Designing a nanobody against a Hyphomicrobiales RNA-binding protein

An arginine stands out from one strand of the target, an RNA-binding protein from Hyphomicrobiales. It offers a binder both a charged tip to pair with and a long stem to lean on, beside a surface rich in valines.

Target sequence: MGNERQRIDKWLWHARIVRTRSDAARLVEAGHTRVNGQRVTAPGHALRLGDVVTVALDRSVRVIEVAGFCERRGSPRDAVVTYRSLEPGA

Starting nanobody: EVQLVESGGGVVQPGGSLRLSCAASGFALRYFDMAWYRQAAGIERELIASIEPDGTTKYVDSVKGRFTISRDNSENTMYLQMNSLRAEDTGLYYCARIHFVTGEPTYWGQGTLVTVSS

Numbering is sequential along each chain and follows no antibody scheme. The arginine is target R34, which initially forms salt bridges with binder D33 and E52 and touches binder P53 and F100. All structures and binding outcomes here are computed predictions, untested by experiment. Each round alters the best design so far, called the incumbent.

1. Q: Binder Y31 in CDR1 rests on target V52, V63 and L86, while V101 in CDR3 touches target H32 and A56. What does Y31V+V101L do?

A: Predicted affinity decreases, and the starting design stays. The variant cannot be placed reliably on the target. Valine may be too short to replace the tyrosine ring, though either substitution could be responsible.

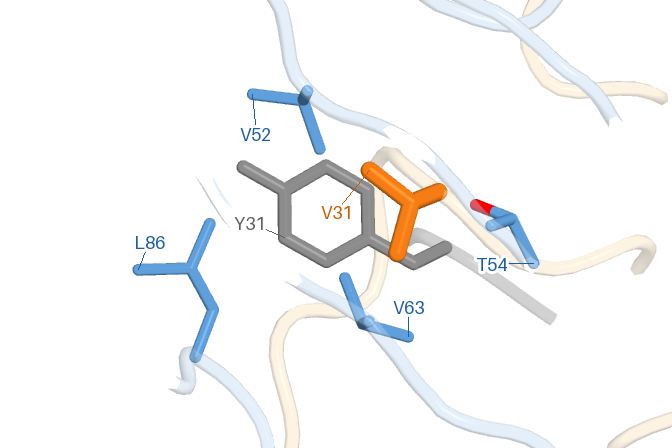
Y31V beside target V52, V63 and L86, with the old side chain gray, the new one orange and target residues blue. The close-ups each come from a single predicted structure, whose polar contacts are dashed; a bond that most other predictions lack is treated as absent in the text.

2. Q: Binder T106 in CDR3 has no consistent contact with the target. How does T106D fare?

A: It is predicted to strengthen binding and becomes the incumbent. D106 only grazes target V61. Meanwhile, binder E52 loses its salt bridge, H99 its hydrogen bond to the target L57 backbone, and F100 its packing against target R39. These contacts do not explain the gain.

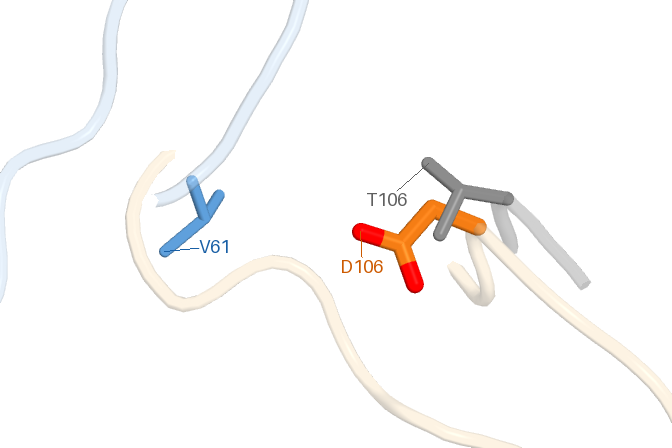
T106D near target V61.

3. Q: In CDR1, binder G26 and F27 brush target P88, and D33 pairs with target R34. What follows from G26W+F27I+D33W?

A: The variant is expected to be a much weaker binder and is dropped. No dependable bound arrangement emerges. Trading the arginine's charge partner for a bulky ring is a plausible cause, but it is not tested alone.

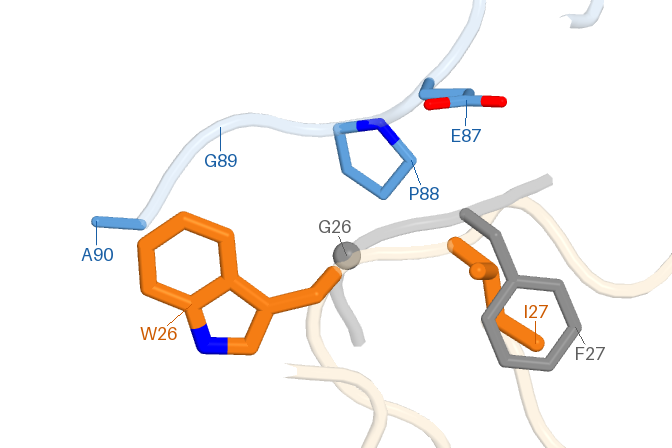
G26W+F27I alongside target E87, P88, G89 and A90.

4. Q: Binder F100 in CDR3 nestles among target H32, T33, R34, T54 and A56, with a backbone hydrogen bond to R39. Binder F27 skims target P88, and Y31 covers target V52, V63 and L86. What about F27I+Y31I+F100Y?

A: Predicted affinity decreases sharply, so the incumbent holds. The modelled complex is too uncertain to read. Losing a ring at binder position 31 or adding a hydroxyl at 100 could each disturb close packing.

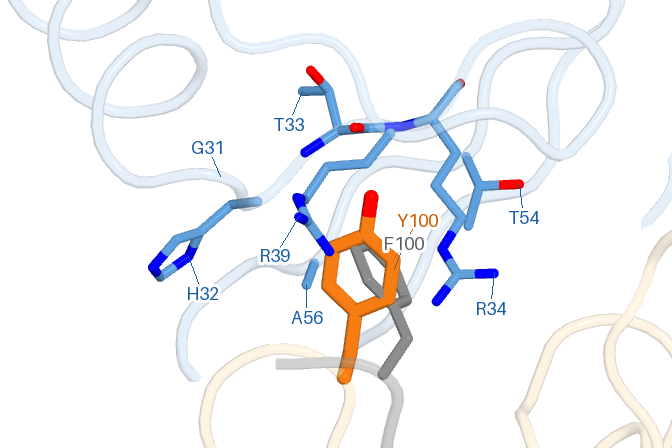
F100Y among target H32, T33, R34, R39, T54 and A56.

5. Q: Binder Y31 lies against target V52, V63 and L86. What is the effect of Y31R alone?

A: It is predicted to be strongly deleterious and is discarded. The nanobody finds no convincing placement. This nonpolar patch probably suits an aromatic ring better than a flexible, charged side chain that is costly to remove from water.

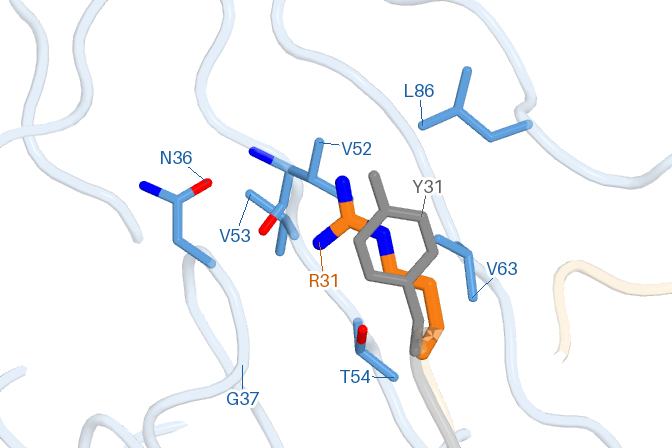
Y31R, superimposed on the earlier design's pose, near target V52, V63 and L86.

6. Q: Binder F32 in CDR1 sits on target V61 and V63. Does F32Y change the prediction?

A: The substitution is predicted to be roughly neutral and is not kept. Y32 retains both valines and reaches target E87, forming a hydrogen bond. Binder D54 also gains a hydrogen bond to target Q38, and F100 regains packing on target R39. The new bonds may only repay the cost of displacing water.

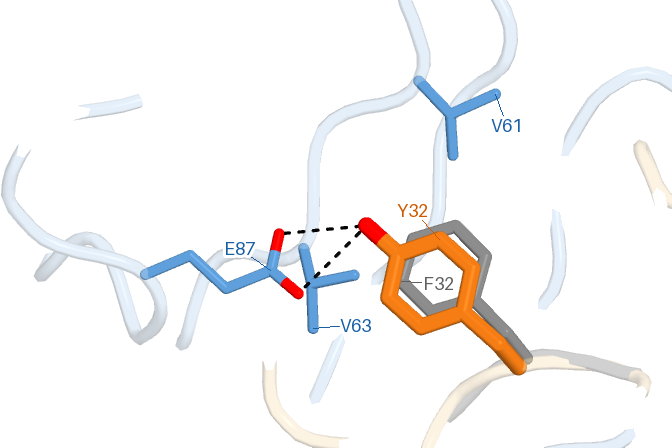
F32Y with target V61, V63 and E87.

7. Q: Binder P53 in CDR2 leans on target R34, and R97 in CDR3 just reaches target V61. What happens with P53A+R97K?

A: The pair is predicted to weaken binding greatly and is set aside. Its contacts cannot be assigned with confidence. Proline's rigid ring may shape CDR2 against the arginine, although a structural role for binder R97 is also possible.

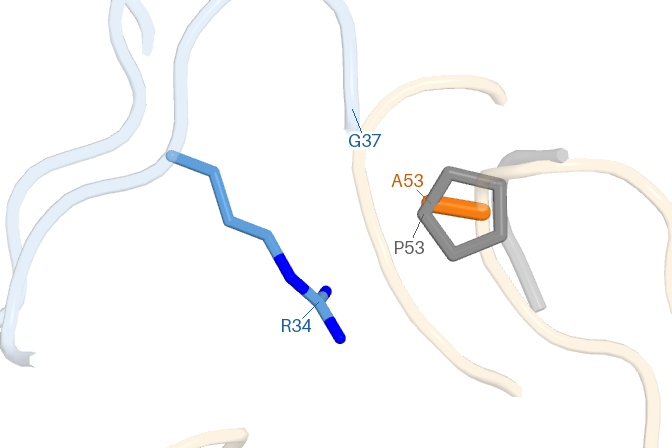
P53A, overlaid on the earlier design's pose, beside target R34 and G37.

8. Q: Binder D54 in CDR2 lightly touches target Q38, and V101 rests on target H32. How does D54I+V101L compare?

A: Predicted affinity is about unchanged, and the incumbent stays. I54 meets target G37 and Q38, while L101 adds target A56. Binder F100 trades packing on target T33 for R39. Leucine seems tolerated at 101, which points toward Y31V as the problem in round 1.

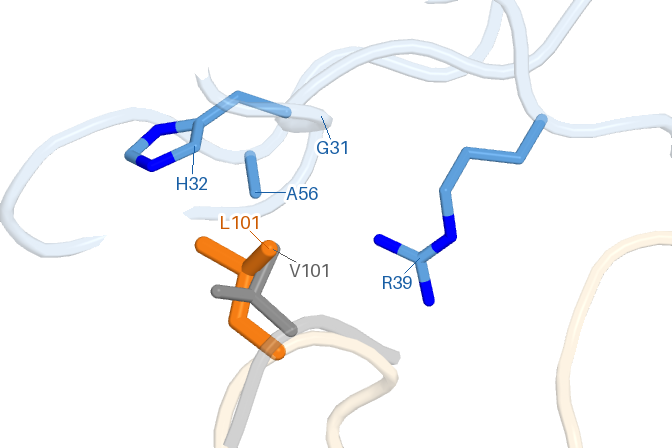
V101L near target G31, H32, R39 and A56.

9. Q: Binder D33 forms a salt bridge with target R34, while F27 and D106 graze target P88 and V61, respectively. What comes of F27Y+D33T+D106L?

A: A far weaker binder is expected, with no trustworthy pose, and nothing is carried forward. Threonine cannot replace the charge of D33, and removing the previously helpful D106 may add to the loss.

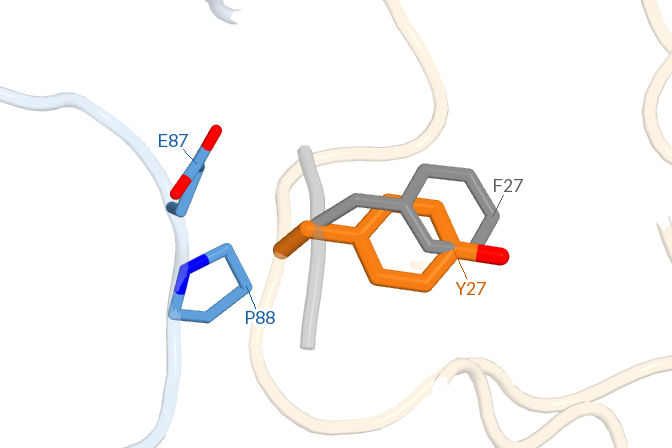
F27Y, placed on the earlier design's pose, next to target E87 and P88.

10. Q: Binder G26 and A28 in CDR1 make only glancing contact with target P88. What does G26M+A28V do?

A: Predicted affinity increases, and both substitutions join T106D in the incumbent. M26 lies against target G89, and V28 takes up target L86 as binder Y31 releases it. Larger nonpolar side chains probably extend the packing along the target's tail, though their separate shares are unknown.

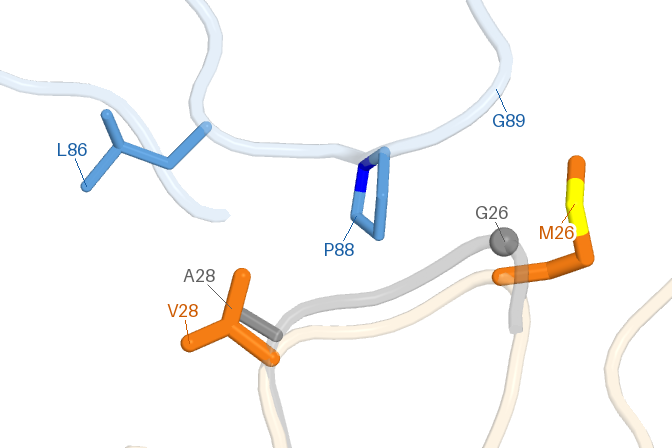
G26M+A28V beside target L86, P88 and G89.

11. Q: Binder M26 now touches target G89, and F32 covers target V61 and V63. How does M26Y+F32V fare?

A: It is predicted to be highly deleterious and is rejected. Y26 merely skims target L86, E87 and P88, and V32 scarcely reaches target R34, V61 and V63. Binder Y31 gains contacts with target N36 and T54, and R97 hydrogen-bonds to the target V61 backbone. The interface may be shifting because valine cannot fill the ring's space.

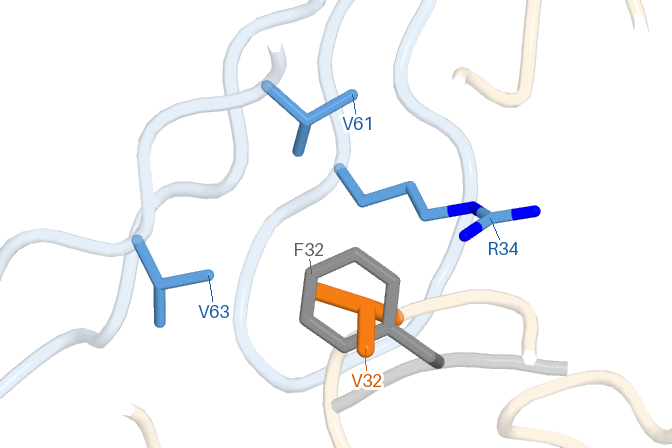
F32V with target R34, V61 and V63.

12. Q: Binder F100 is surrounded by target H32, T33, R34, T54 and A56. What does F100Y do by itself?

A: Predicted affinity decreases steeply, so phenylalanine stays. No reliable complex is obtained, although the only addition is a hydroxyl. The pocket probably lacks room or a hydrogen-bond partner for it, and this substitution could suffice to explain round 4.

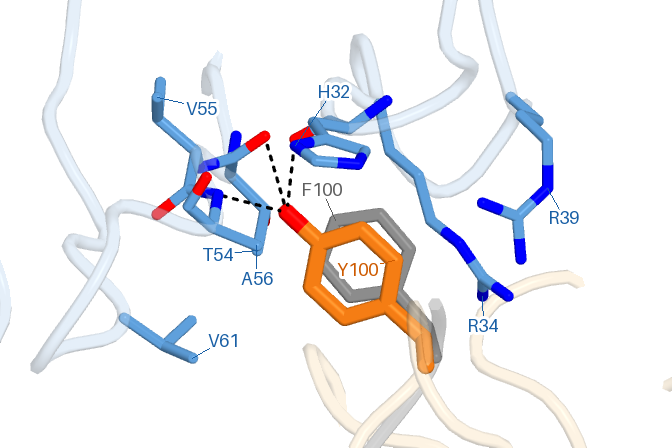
F100Y amid target H32, R34, R39, T54 and A56.

13. Q: Binder F32 contacts target V61 and V63, and its neighbor D33 pairs with target R34. What is the result of F32N+D33W?

A: The combination is predicted to weaken binding severely, leaving the incumbent in place. The bound geometry is unresolved. An aromatic contact and a charge pair are removed together, and either loss might account for the result.

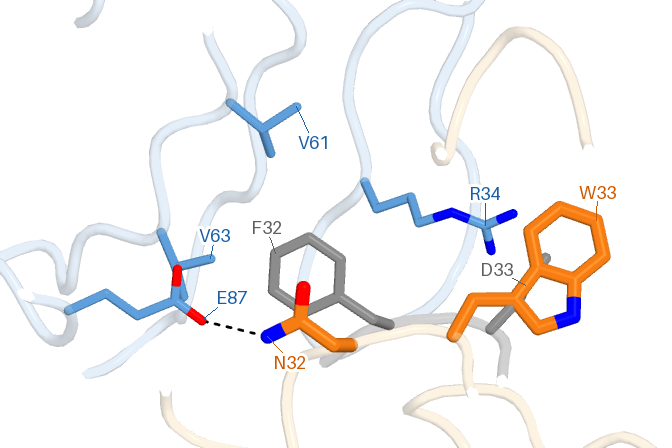
F32N+D33W near target R34, V61, V63 and E87.

14. Q: Binder Y31 lies on target V52 and V63, while F100 occupies the pocket around target T54 and A56. What about Y31G+F100R?

A: This variant is expected to bind far more weakly and is not adopted. It settles into no credible pose. Glycine removes a side chain and arginine brings charge into a snug pocket, so both substitutions probably cost packing.

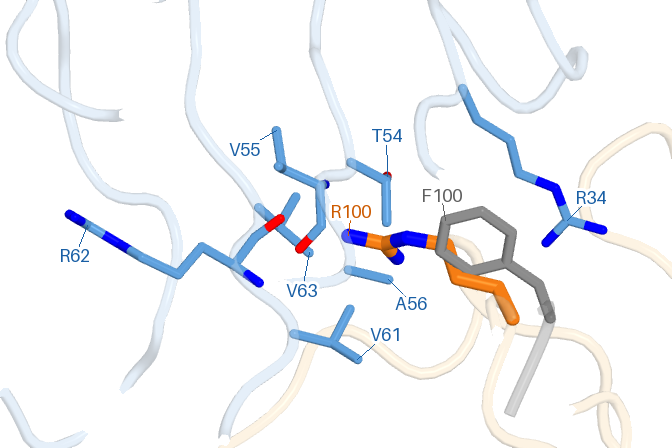
F100R, mapped onto the earlier design's pose, with target R34, T54, A56 and V61.

15. Q: Binder M26 meets target G89, F32 rests on target V61 and V63, and T57 in CDR2 has no lasting target contact. What follows from M26A+F32Y+T57I?

A: The set is predicted to be beneficial and gives the new incumbent. Y32 keeps the valines and hydrogen-bonds to target E87, which also gains a backbone hydrogen bond with binder V28. A26 only brushes target E87 and P88, and I57 makes no steady contact. Since F32Y was neutral in round 6, context seems to matter: perhaps V28 and a small residue at 26 let the target's tail settle against CDR1.

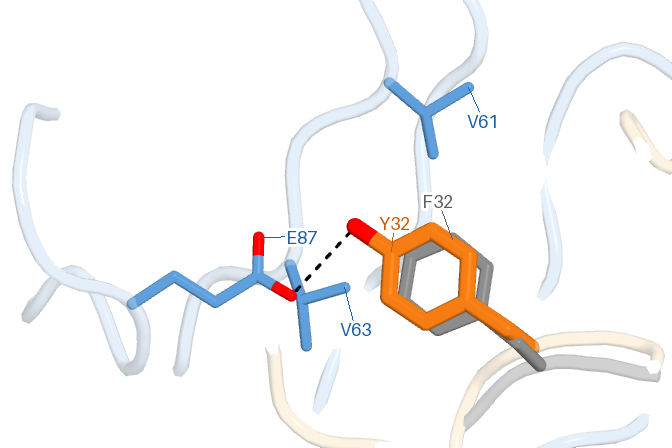
F32Y beside target V61, V63 and E87.

16. Q: Binder A26 grazes target E87 and P88, P53 presses on target R34 and G37, and V101 touches target H32. How does A26I+P53L+V101S compare?

A: Predicted affinity decreases greatly, and the incumbent is retained. The variant's placement is uncertain. As in round 7, replacing proline may disturb CDR2, but a polar serine at 101 or extra bulk at 26 could also contribute.

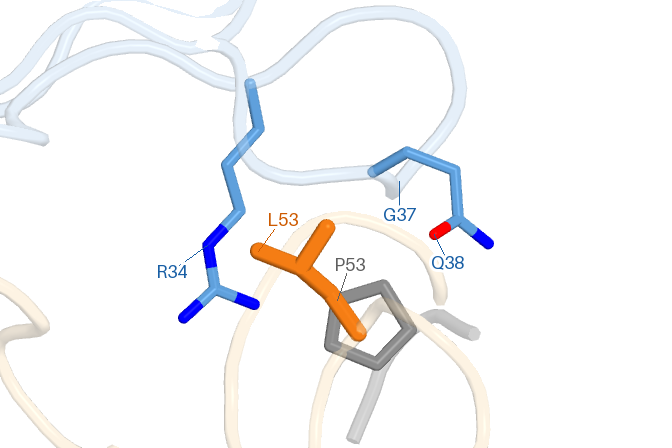
P53L next to target R34, G37 and Q38.

17. Q: Binder F27 skims target E87, D33 pairs with target R34, and H99 in CDR3 leans on target V61. What does F27R+D33E+H99I do?

A: It is predicted to weaken binding substantially and is dropped. No clear binding mode emerges. Glutamate keeps the negative charge, but its extra length may misalign the salt bridge; the other substitutions remain possible causes too.

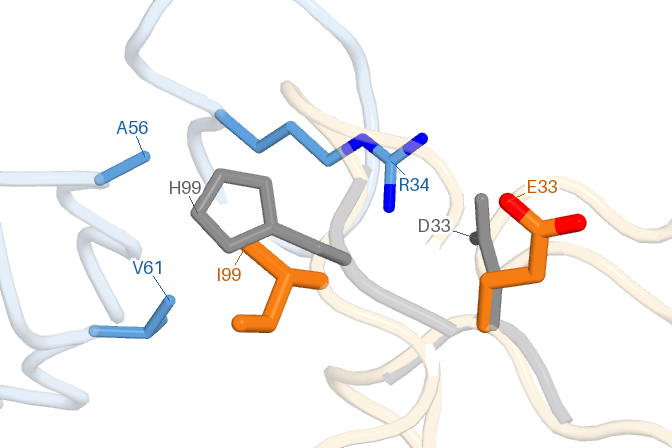
D33E+H99I with target R34, A56 and V61.

18. Q: Binder F27 lightly touches target E87, while Y32 covers target V61 and V63 and hydrogen-bonds to E87. What happens with F27H+Y32H?

A: A weaker binder is expected, so the incumbent stands. The new histidine at binder position 32 keeps the tyrosine's contacts, and H27 packs against target L86 and hydrogen-bonds to its backbone. Binder E52, F100 and V101 regain target R34, V61 and A56, respectively. However, binder V28 loses target L86 and E87, which may outweigh those additions.

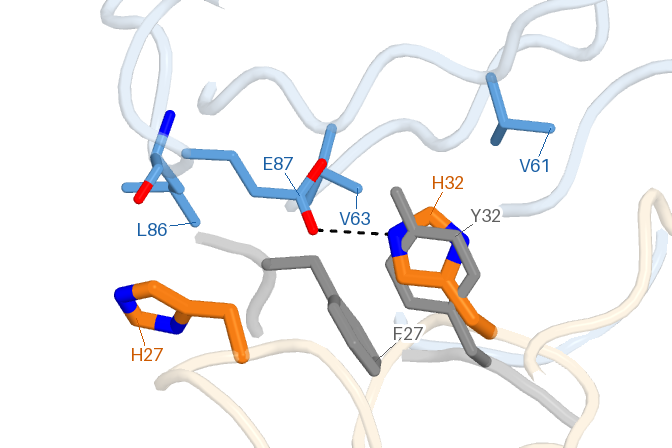
F27H+Y32H near target V61, V63, L86 and E87.

The best design overall comes from round 15 and carries G26A+A28V+F32Y+T57I+T106D. It is expected to be a much stronger binder than the start, and its interface is modelled with confidence.

Final nanobody: EVQLVESGGGVVQPGGSLRLSCAASAFVLRYYDMAWYRQAAGIERELIASIEPDGTIKYVDSVKGRFTISRDNSENTMYLQMNSLRAEDTGLYYCARIHFVTGEPDYWGQGTLVTVSS

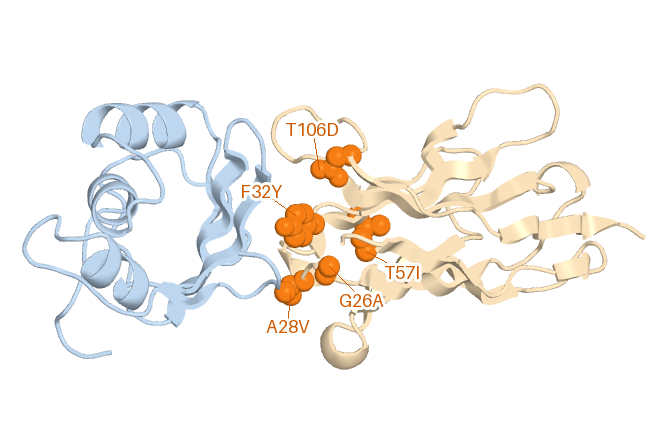
The whole final complex, with the target pale blue, the binder pale orange and side chains that differ from the start as orange spheres.

For this target, the predictions favor aromatic packing beside a charge pair. Binder position 100 wants phenylalanine in the pocket lined by target H32, T33, R34, R39, T54 and A56. Binder Y31 covers target V52 and V63, and phenylalanine or tyrosine at binder position 32 covers target V61 and V63, with tyrosine also reaching E87. Target R34 is met by binder D33 and P53. Every variant replacing either has much lower predicted affinity, although neither is changed alone.

At the edges, the predictions favor binder V28 against target L86 and E87, in combination with A26 and Y32. Binder H99 rests on target V61, and valine or leucine at 101 appears to suit target H32. Aspartate at binder position 106 is predicted to help, for reasons its contacts leave unclear.

The clearest substitutions to avoid are Y31R and F100Y, each predicted to be strongly deleterious on its own. Smaller side chains at binder positions 31 and 32 also look risky, as does adding contacts at the expense of V28's hold on the target's tail.